Biochemist: Which surface of the target, Mini-ribonuclease 3 from Aerococcus, does this minibinder cover?

The target sequence is MQIKDIRQINGLSLAYLGDAAWEIVIREYLVANTQLKPNELHKHGIQFAKASGQAAIVTALLDQELLSDDEVQAFKRGRNMKSHTSAKNASIADYRLATGFEALCGYLYLQDDHERFHWVTQFGLKFIEENERGQR

The starting binder is DEEREAIRAELRYLRALYERARRMVEELEEAARESDDGEEAEALREIIRKMEELIRAVERLIRILEARLQ

This is the structural model for those sequences.
Amino acid sequence: MQIKDIRQINGLSLAYLGDAAWEIVIREYLVANTQLKPNELHKHGIQFAKASGQAAIVTALLDQELLSDDEVQAFKRGRNMKSHTSAKNASIADYRLATGFEALCGYLYLQDDHERFHWVTQFGLKFIEENERGQR
Amino acid sequence: DEEREAIRAELRYLRALYERARRMVEELEEAARESDDGEEAEALREIIRKMEELIRAVERLIRILEARLQ
Repeated sequence: MQIKDIRQINGLSLAYLGDAAWEIVIREYLVANTQLKPNELHKHGIQFAKASGQAAIVTALLDQELLSDDEVQAFKRGRNMKSHTSAKNASIADYRLATGFEALCGYLYLQDDHERFHWVTQFGLKFIEENERGQR
Repeated sequence: DEEREAIRAELRYLRALYERARRMVEELEEAARESDDGEEAEALREIIRKMEELIRAVERLIRILEARLQ
């Protein structure tokens, strides 16, 4: 059993991987799977990728108890990372939640079986789209 | 045309994402080389392999959008 600060190392590495993985899920959805008009691509991309969007997704996952214990632990590793950045474009709480969401995505993408990765990321896409329609 | 300009903007985003992901891989590779812990180094190499899968996905999306500009 490794005792060293694996959580901090894994947290950063997980967040790197999850940031990239979530971006690809978004871009594949917008480009490969849709007939969206070009201005809709830009608008939807921003809504999915921004920290407040990621924070809202993971908050919904937590509030609805849709994550396993292991998945919650992966989220916490990202959320609990020491942050020196005051996210000027998002609240500190949103930034930490977003980093937790990225670590969760990275953890899931590392698994050999991507069933949960696909489920969680598809939940996130649908959640943001439903919130856009609900803004009427 | 508006449509072509929006595709060019998305291509710029994807190219920036590609370069950001390559930079992350370089950082992870350095961390793996500096690690004295075999389990940590192996975990980092697995993360690097997964990042490279994602980079290939970015390249595919770039090719799709470039084809749409023709």

Structural biologist: A mostly helical face. The target's L17, A20, A21, I24, Y109 and L110 form a largely nonpolar patch under the binder's second helix, while its Y16, D19, E23 and R27 meet the first helix. All structures and outcomes here come from computation, not experiment.

Biochemist: What happens with E to Q at position 29 and R to M at position 68?

Structural biologist: That variant ranks far worse than the start. Position 29 makes no lasting contact either way. The binder's R68 hydrogen-bonds to the backbone of target V31, which methionine's side chain cannot do, and the pose shifts. Losing that anchor is the likelier cause.

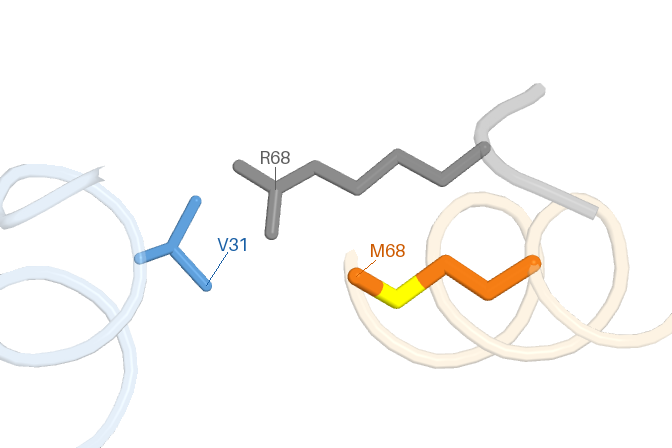
R to M at binder position 68 near target V31, with the old side chain gray, the new one orange and target residues blue. Here and below, any dashes link polar atoms that lie close in one sampled model; the description keeps to bonds found in a majority of the models.

Biochemist: And L to H at position 17, with K to G at position 50?

Structural biologist: It comes out far behind the start in the prediction. Histidine still lies against target E23, but glycine gives up most of lysine's contact with target L17, Y109 and L110, and tends to destabilize helices. The binder's R20 also loses its salt bridge to target E23.

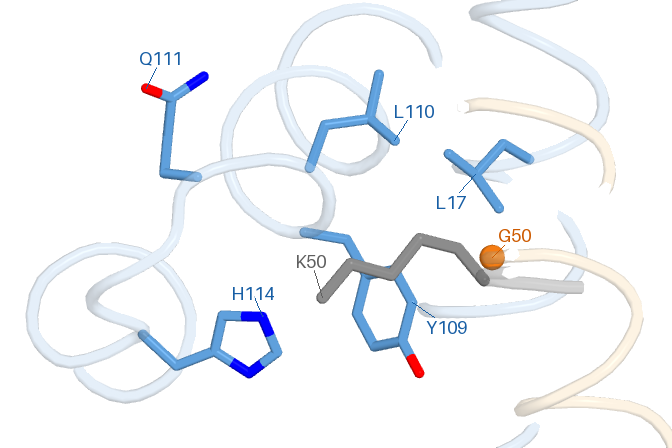
K to G at binder position 50, near target L17, Y109 and L110.

Biochemist: How about A to L at position 6 and Y to P at position 13?

Structural biologist: Predicted binding is much worse. Leucine touches target P38, as alanine does. Proline stays against target R27 but lacks tyrosine's hydrogen bonds to E23 and R27, and may distort the first helix.

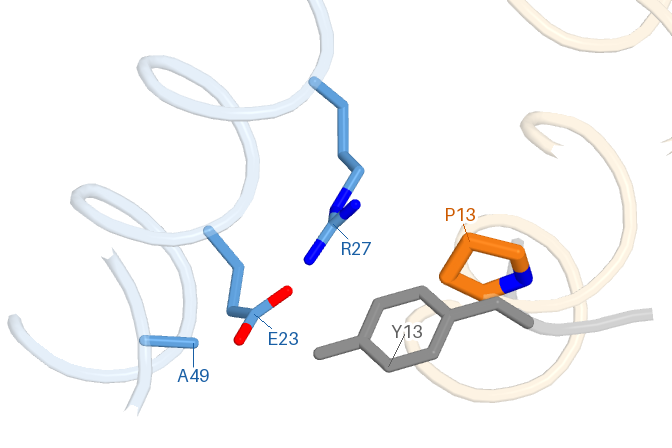
Y to P at binder position 13, near target E23 and R27.

Biochemist: What about A to V at position 43 and V to A at position 58?

Structural biologist: This variant ranks better and becomes the running best, carrying both replacements forward. Valine reaches target M1 and I9, where alanine has no lasting contact, and the binder's E46 settles against target L110. A58 only grazes target I24, which V58 rests against. The added nonpolar contact plausibly explains the gain, though neither replacement appears alone.

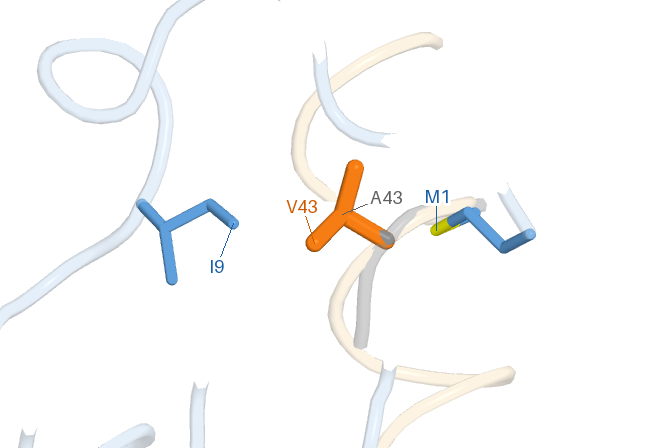
A to V at binder position 43, near target M1 and I9.

Biochemist: From there, L to V at position 54 and L to W at position 61?

Structural biologist: It ranks far worse than the running best. Valine keeps leucine's partners in the nonpolar patch, though it is shorter and less suited to a helix. Tryptophan keeps target E28 and V31 but loses R27, and the binder's L65 and R68 both leave V31. The bulky ring may push that helix end away.

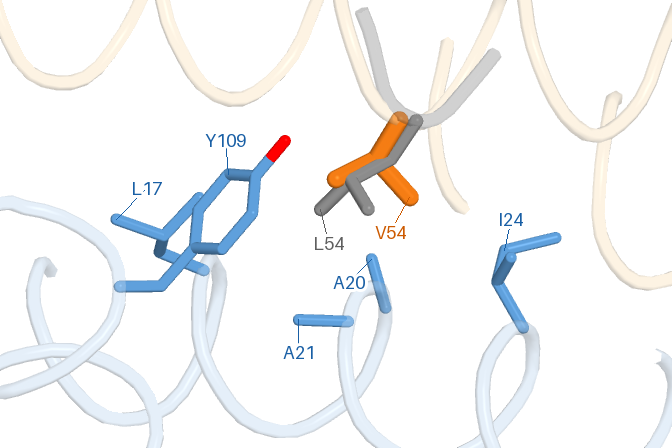
L to V at binder position 54, near target A20, A21, I24 and Y109.

Biochemist: Suppose methionine goes in twice: K to M at position 50 and L to M at position 61.

Structural biologist: The prediction puts that far behind. M50 loses target L17, while M61 adds target I24 to leucine's partners. On the other helix, the binder's Y13 loses its hydrogen bonds to target E23 and R27, which may outweigh the added packing.

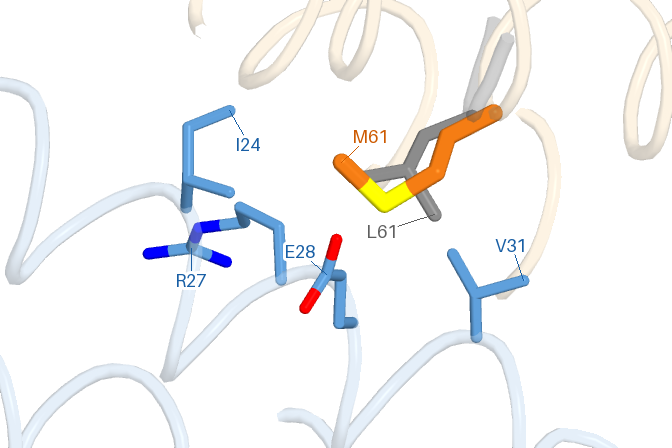
L to M at binder position 61, near target I24, R27, E28 and V31.

Biochemist: And M to D at position 51, with L to M at position 54?

Structural biologist: Far worse in the ranking, with no reliable placement on the target. In the running best, M51 covers target L17 and A20, and L54 sits alongside. Burying aspartate's charge there would be costly, so I suspect it more than the methionine.

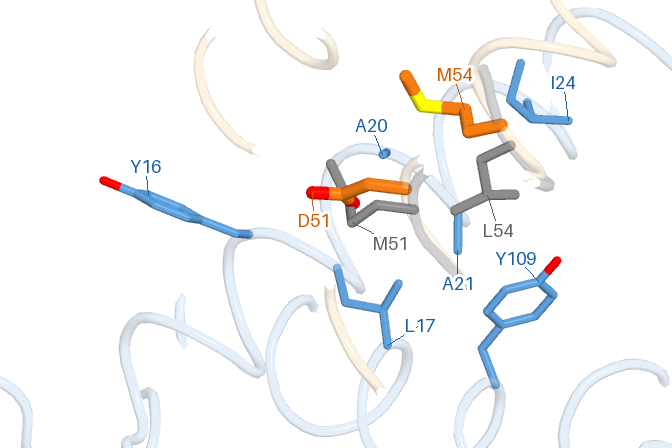
M to D at binder position 51 and L to M at position 54, overlaid on the earlier design's pose near target L17, A20 and I24.

Biochemist: What of L to N at position 17 and A to V at position 58?

Structural biologist: It is predicted to bind much worse. Valine regains target I24, but asparagine hardly reaches target E23, which leucine lies against. The first helix gains contacts with target P38 and H42, while the binder's L61 leaves target E28 and V31. Since the starting design accommodates V58, the shorter, polar N17 is the likelier culprit.

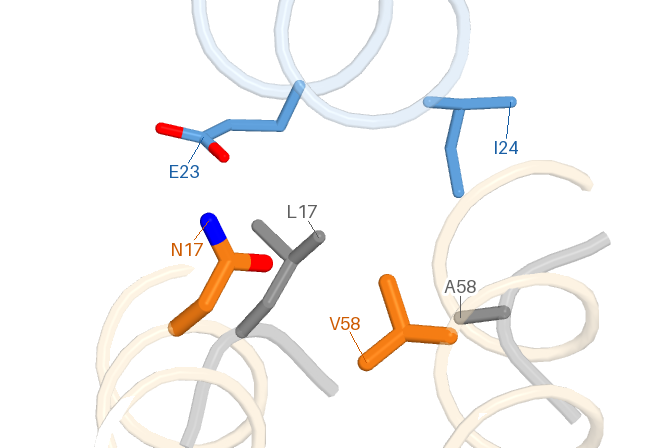
L to N at binder position 17 and A to V at position 58, near target E23 and I24.

Biochemist: Next, A to H at position 6 and E to L at position 53?

Structural biologist: That ranks worse, though less severely. Histidine keeps alanine's contact with target P38 and adds a hydrogen bond to its backbone. Leucine cannot replace glutamate's hydrogen bond to target Y109, and that loss may outweigh the gains.

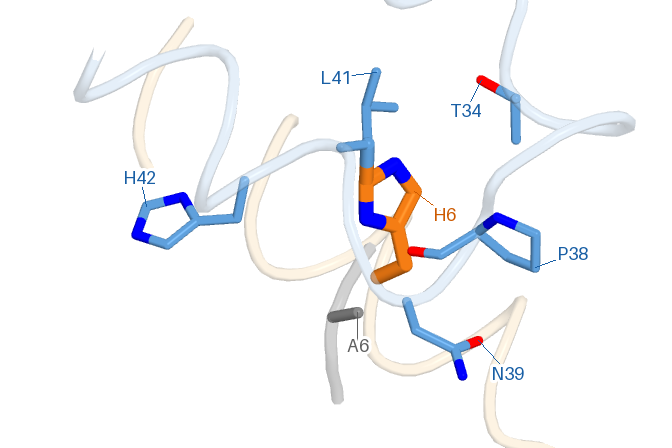
A to H at binder position 6, near target P38.

Biochemist: How does E to K at position 10 fare with L to K at position 54?

Structural biologist: It comes out far behind, and the prediction cannot settle on a binding arrangement. The binder's E10 normally forms a salt bridge with target R27, which lysine would repel. K54 would bring a charge into the nonpolar patch. Either could be enough.

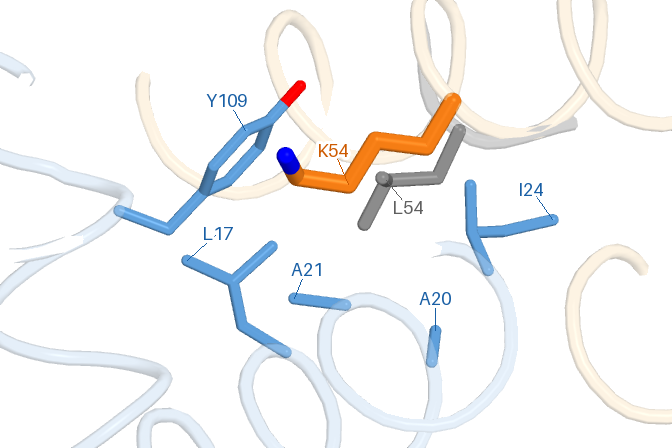
L to K at binder position 54, overlaid on the earlier design's pose near target A20, A21, I24 and Y109.

Biochemist: And K to L at position 50, with M to Y at position 51?

Structural biologist: This ranks far worse, again without a trustworthy pose. Tyrosine may be too bulky where methionine fits against target L17 and A20, and leucine lacks lysine's reach and charge beside Y109 and L110.

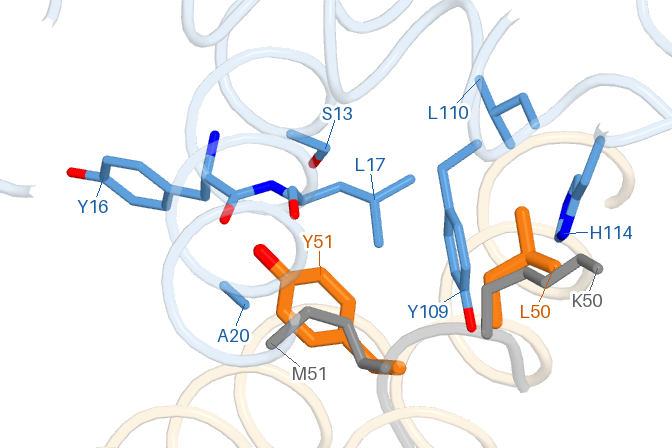
K to L at binder position 50 and M to Y at position 51, near target L17, A20, Y109 and L110.

Biochemist: What about Y to P at position 13 and A to G at position 58?

Structural biologist: Predicted binding is far worse, and the binder's placement is uncertain. Tyrosine's hydrogen bonds to target E23 and R27 become impossible, and glycine removes the side chain that grazes I24. Each helix also receives a residue likely to weaken it.

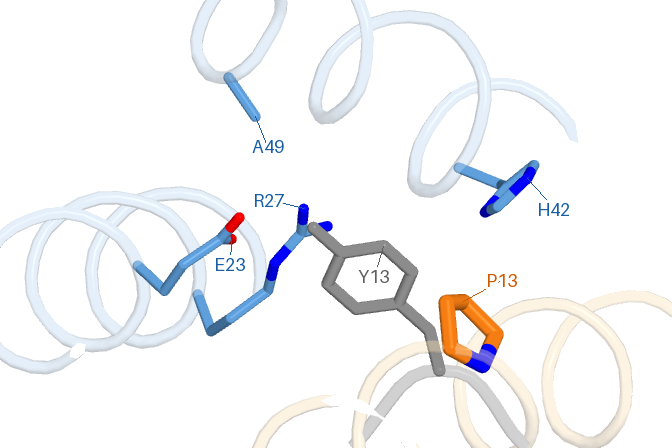
Y to P at binder position 13, overlaid on the earlier design's pose near target E23 and R27.

Biochemist: Consider K to L at position 50 with M to L at position 51.

Structural biologist: It falls far behind in the prediction. L50 keeps lysine's packing partners, but L51 holds only target L17 and loses A20. The binder's E53 also loses its hydrogen bond to target Y109. Branched leucine may not reach where flexible methionine does.

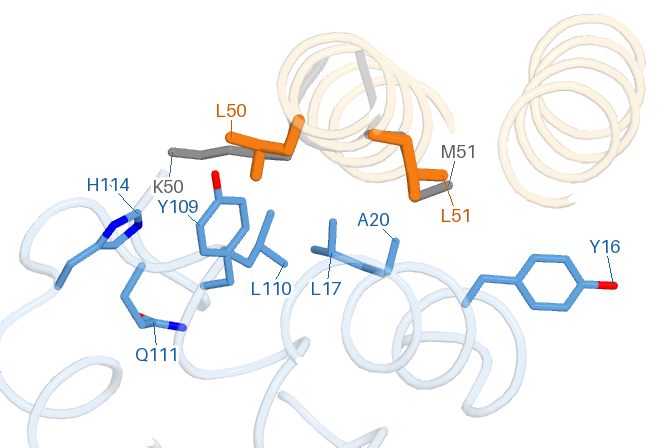
K to L at binder position 50 and M to L at position 51, near target L17, A20 and Y109.

Biochemist: And R to L at position 20, with A to R at position 58?

Structural biologist: That ranks far worse. Leucine loses arginine's salt bridge to target D19. R58 makes one with target E23, but the binder's Y13 no longer rests against E23, its A57 leaves I24, and its E53 loses the bond to Y109. The long arginine may crowd a spot where alanine fits.

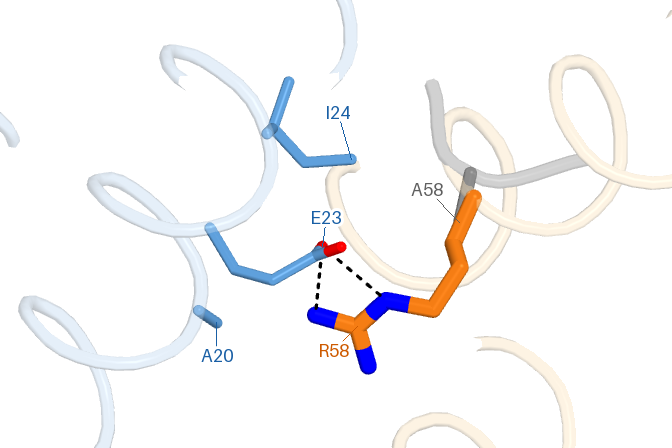
A to R at binder position 58, near target A20, E23 and I24.

Biochemist: What comes of E to P at position 3 and M to F at position 24?

Structural biologist: It ranks about level, so the running best stays. Proline, easier to tolerate at a helix's start, sits closer to target P38 than glutamate. Phenylalanine keeps target Y16 and adds S13. However, the binder's E27 loses Y16 and its R20 loses the bridge to D19, so gains and losses may cancel.

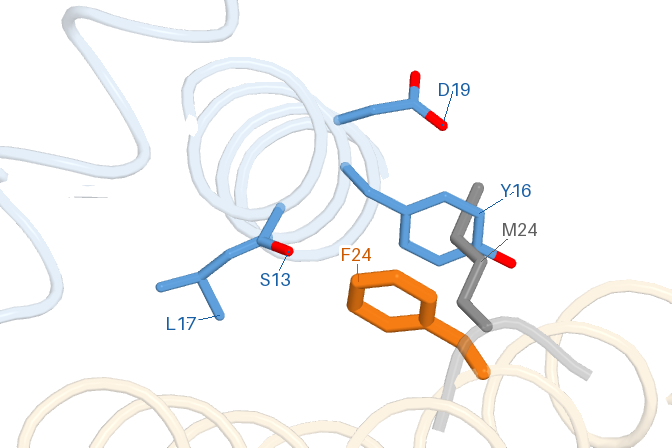
M to F at binder position 24, near target S13 and Y16.

Biochemist: How about A to I at position 21 and L to F at position 54?

Structural biologist: This variant comes out ahead in the prediction, and the running best takes both replacements. Isoleucine reaches target A20, where alanine has no lasting contact. Phenylalanine keeps target A20, A21, I24 and Y109 and adds L17, which the binder's K50 relinquishes. Together they seem to fill the nonpolar patch more completely.

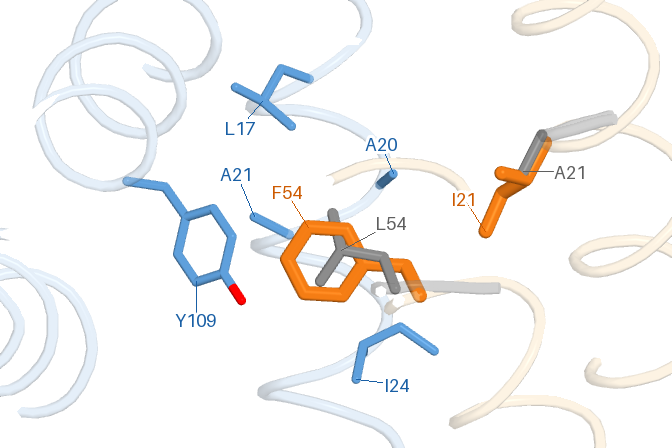
L to F at binder position 54 and A to I at position 21, near target L17, A20, A21, I24 and Y109.

Biochemist: And A to Q at position 6, with M to Y at position 24?

Structural biologist: Predicted binding is essentially unchanged, so neither is kept. Where alanine just brushes target P38, glutamine touches N39 and E40 and hydrogen-bonds to the nearby backbone. Tyrosine keeps target Y16 and adds a hydrogen bond to D19. The contacts don't explain why this brings no gain.

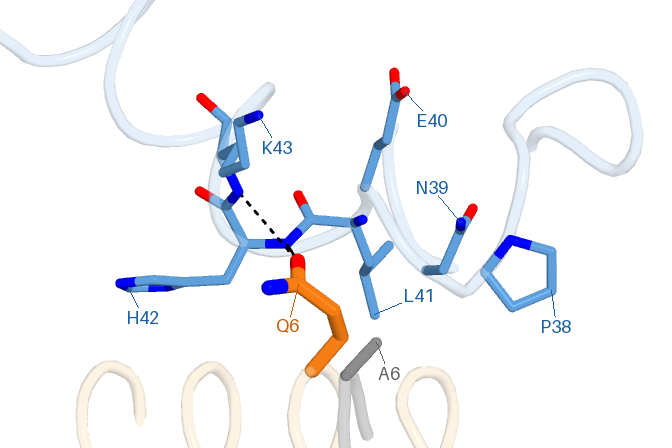
A to Q at binder position 6, near target P38 through K43.

Biochemist: Which design is best overall, and what does this target want?

Structural biologist: The one with I21, V43, F54 and A58, which ranks far better than the start and has a confidently predicted interface.

Its sequence is DEEREAIRAELRYLRALYERIRRMVEELEEAARESDDGEEAEVLREIIRKMEEFIRAAERLIRILEARLQ

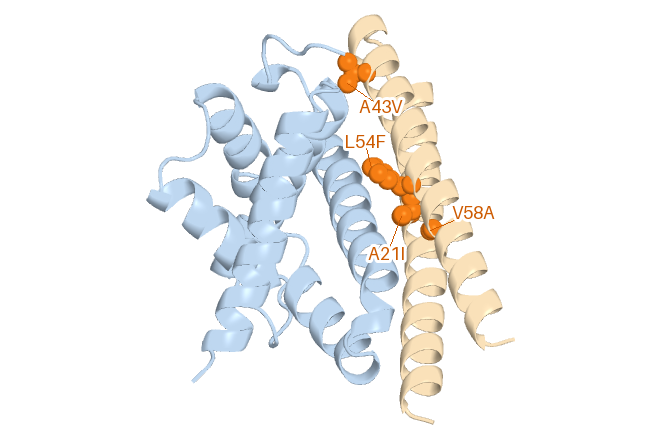
The final complex, with the target pale blue, the binder pale orange and side chains that differ from the start as orange spheres.

Structural biologist: Replacements come in pairs, so individual preferences are inferences. The predictions favor a well-filled nonpolar center, with the binder's F54, M51 and I21 over the patch around target A20, V43 reaching target M1 and I9, leucine at 17 and 61, and a small residue at 58.

Around that center, they favor keeping the binder's polar partners: E10 for target R27, Y13 for E23, R20 for D19 and E23, E53 for Y109, and R68 for the V31 backbone. Its K50 lies along target Y109 and L110 and pairs with D112 in the final design. Binder positions 3, 6 and 24 appear more forgiving.

They disfavor charges at 51 or 54, large rings at 51 or 61, proline or glycine within the helices, and extra contacts gained at the cost of those polar partners.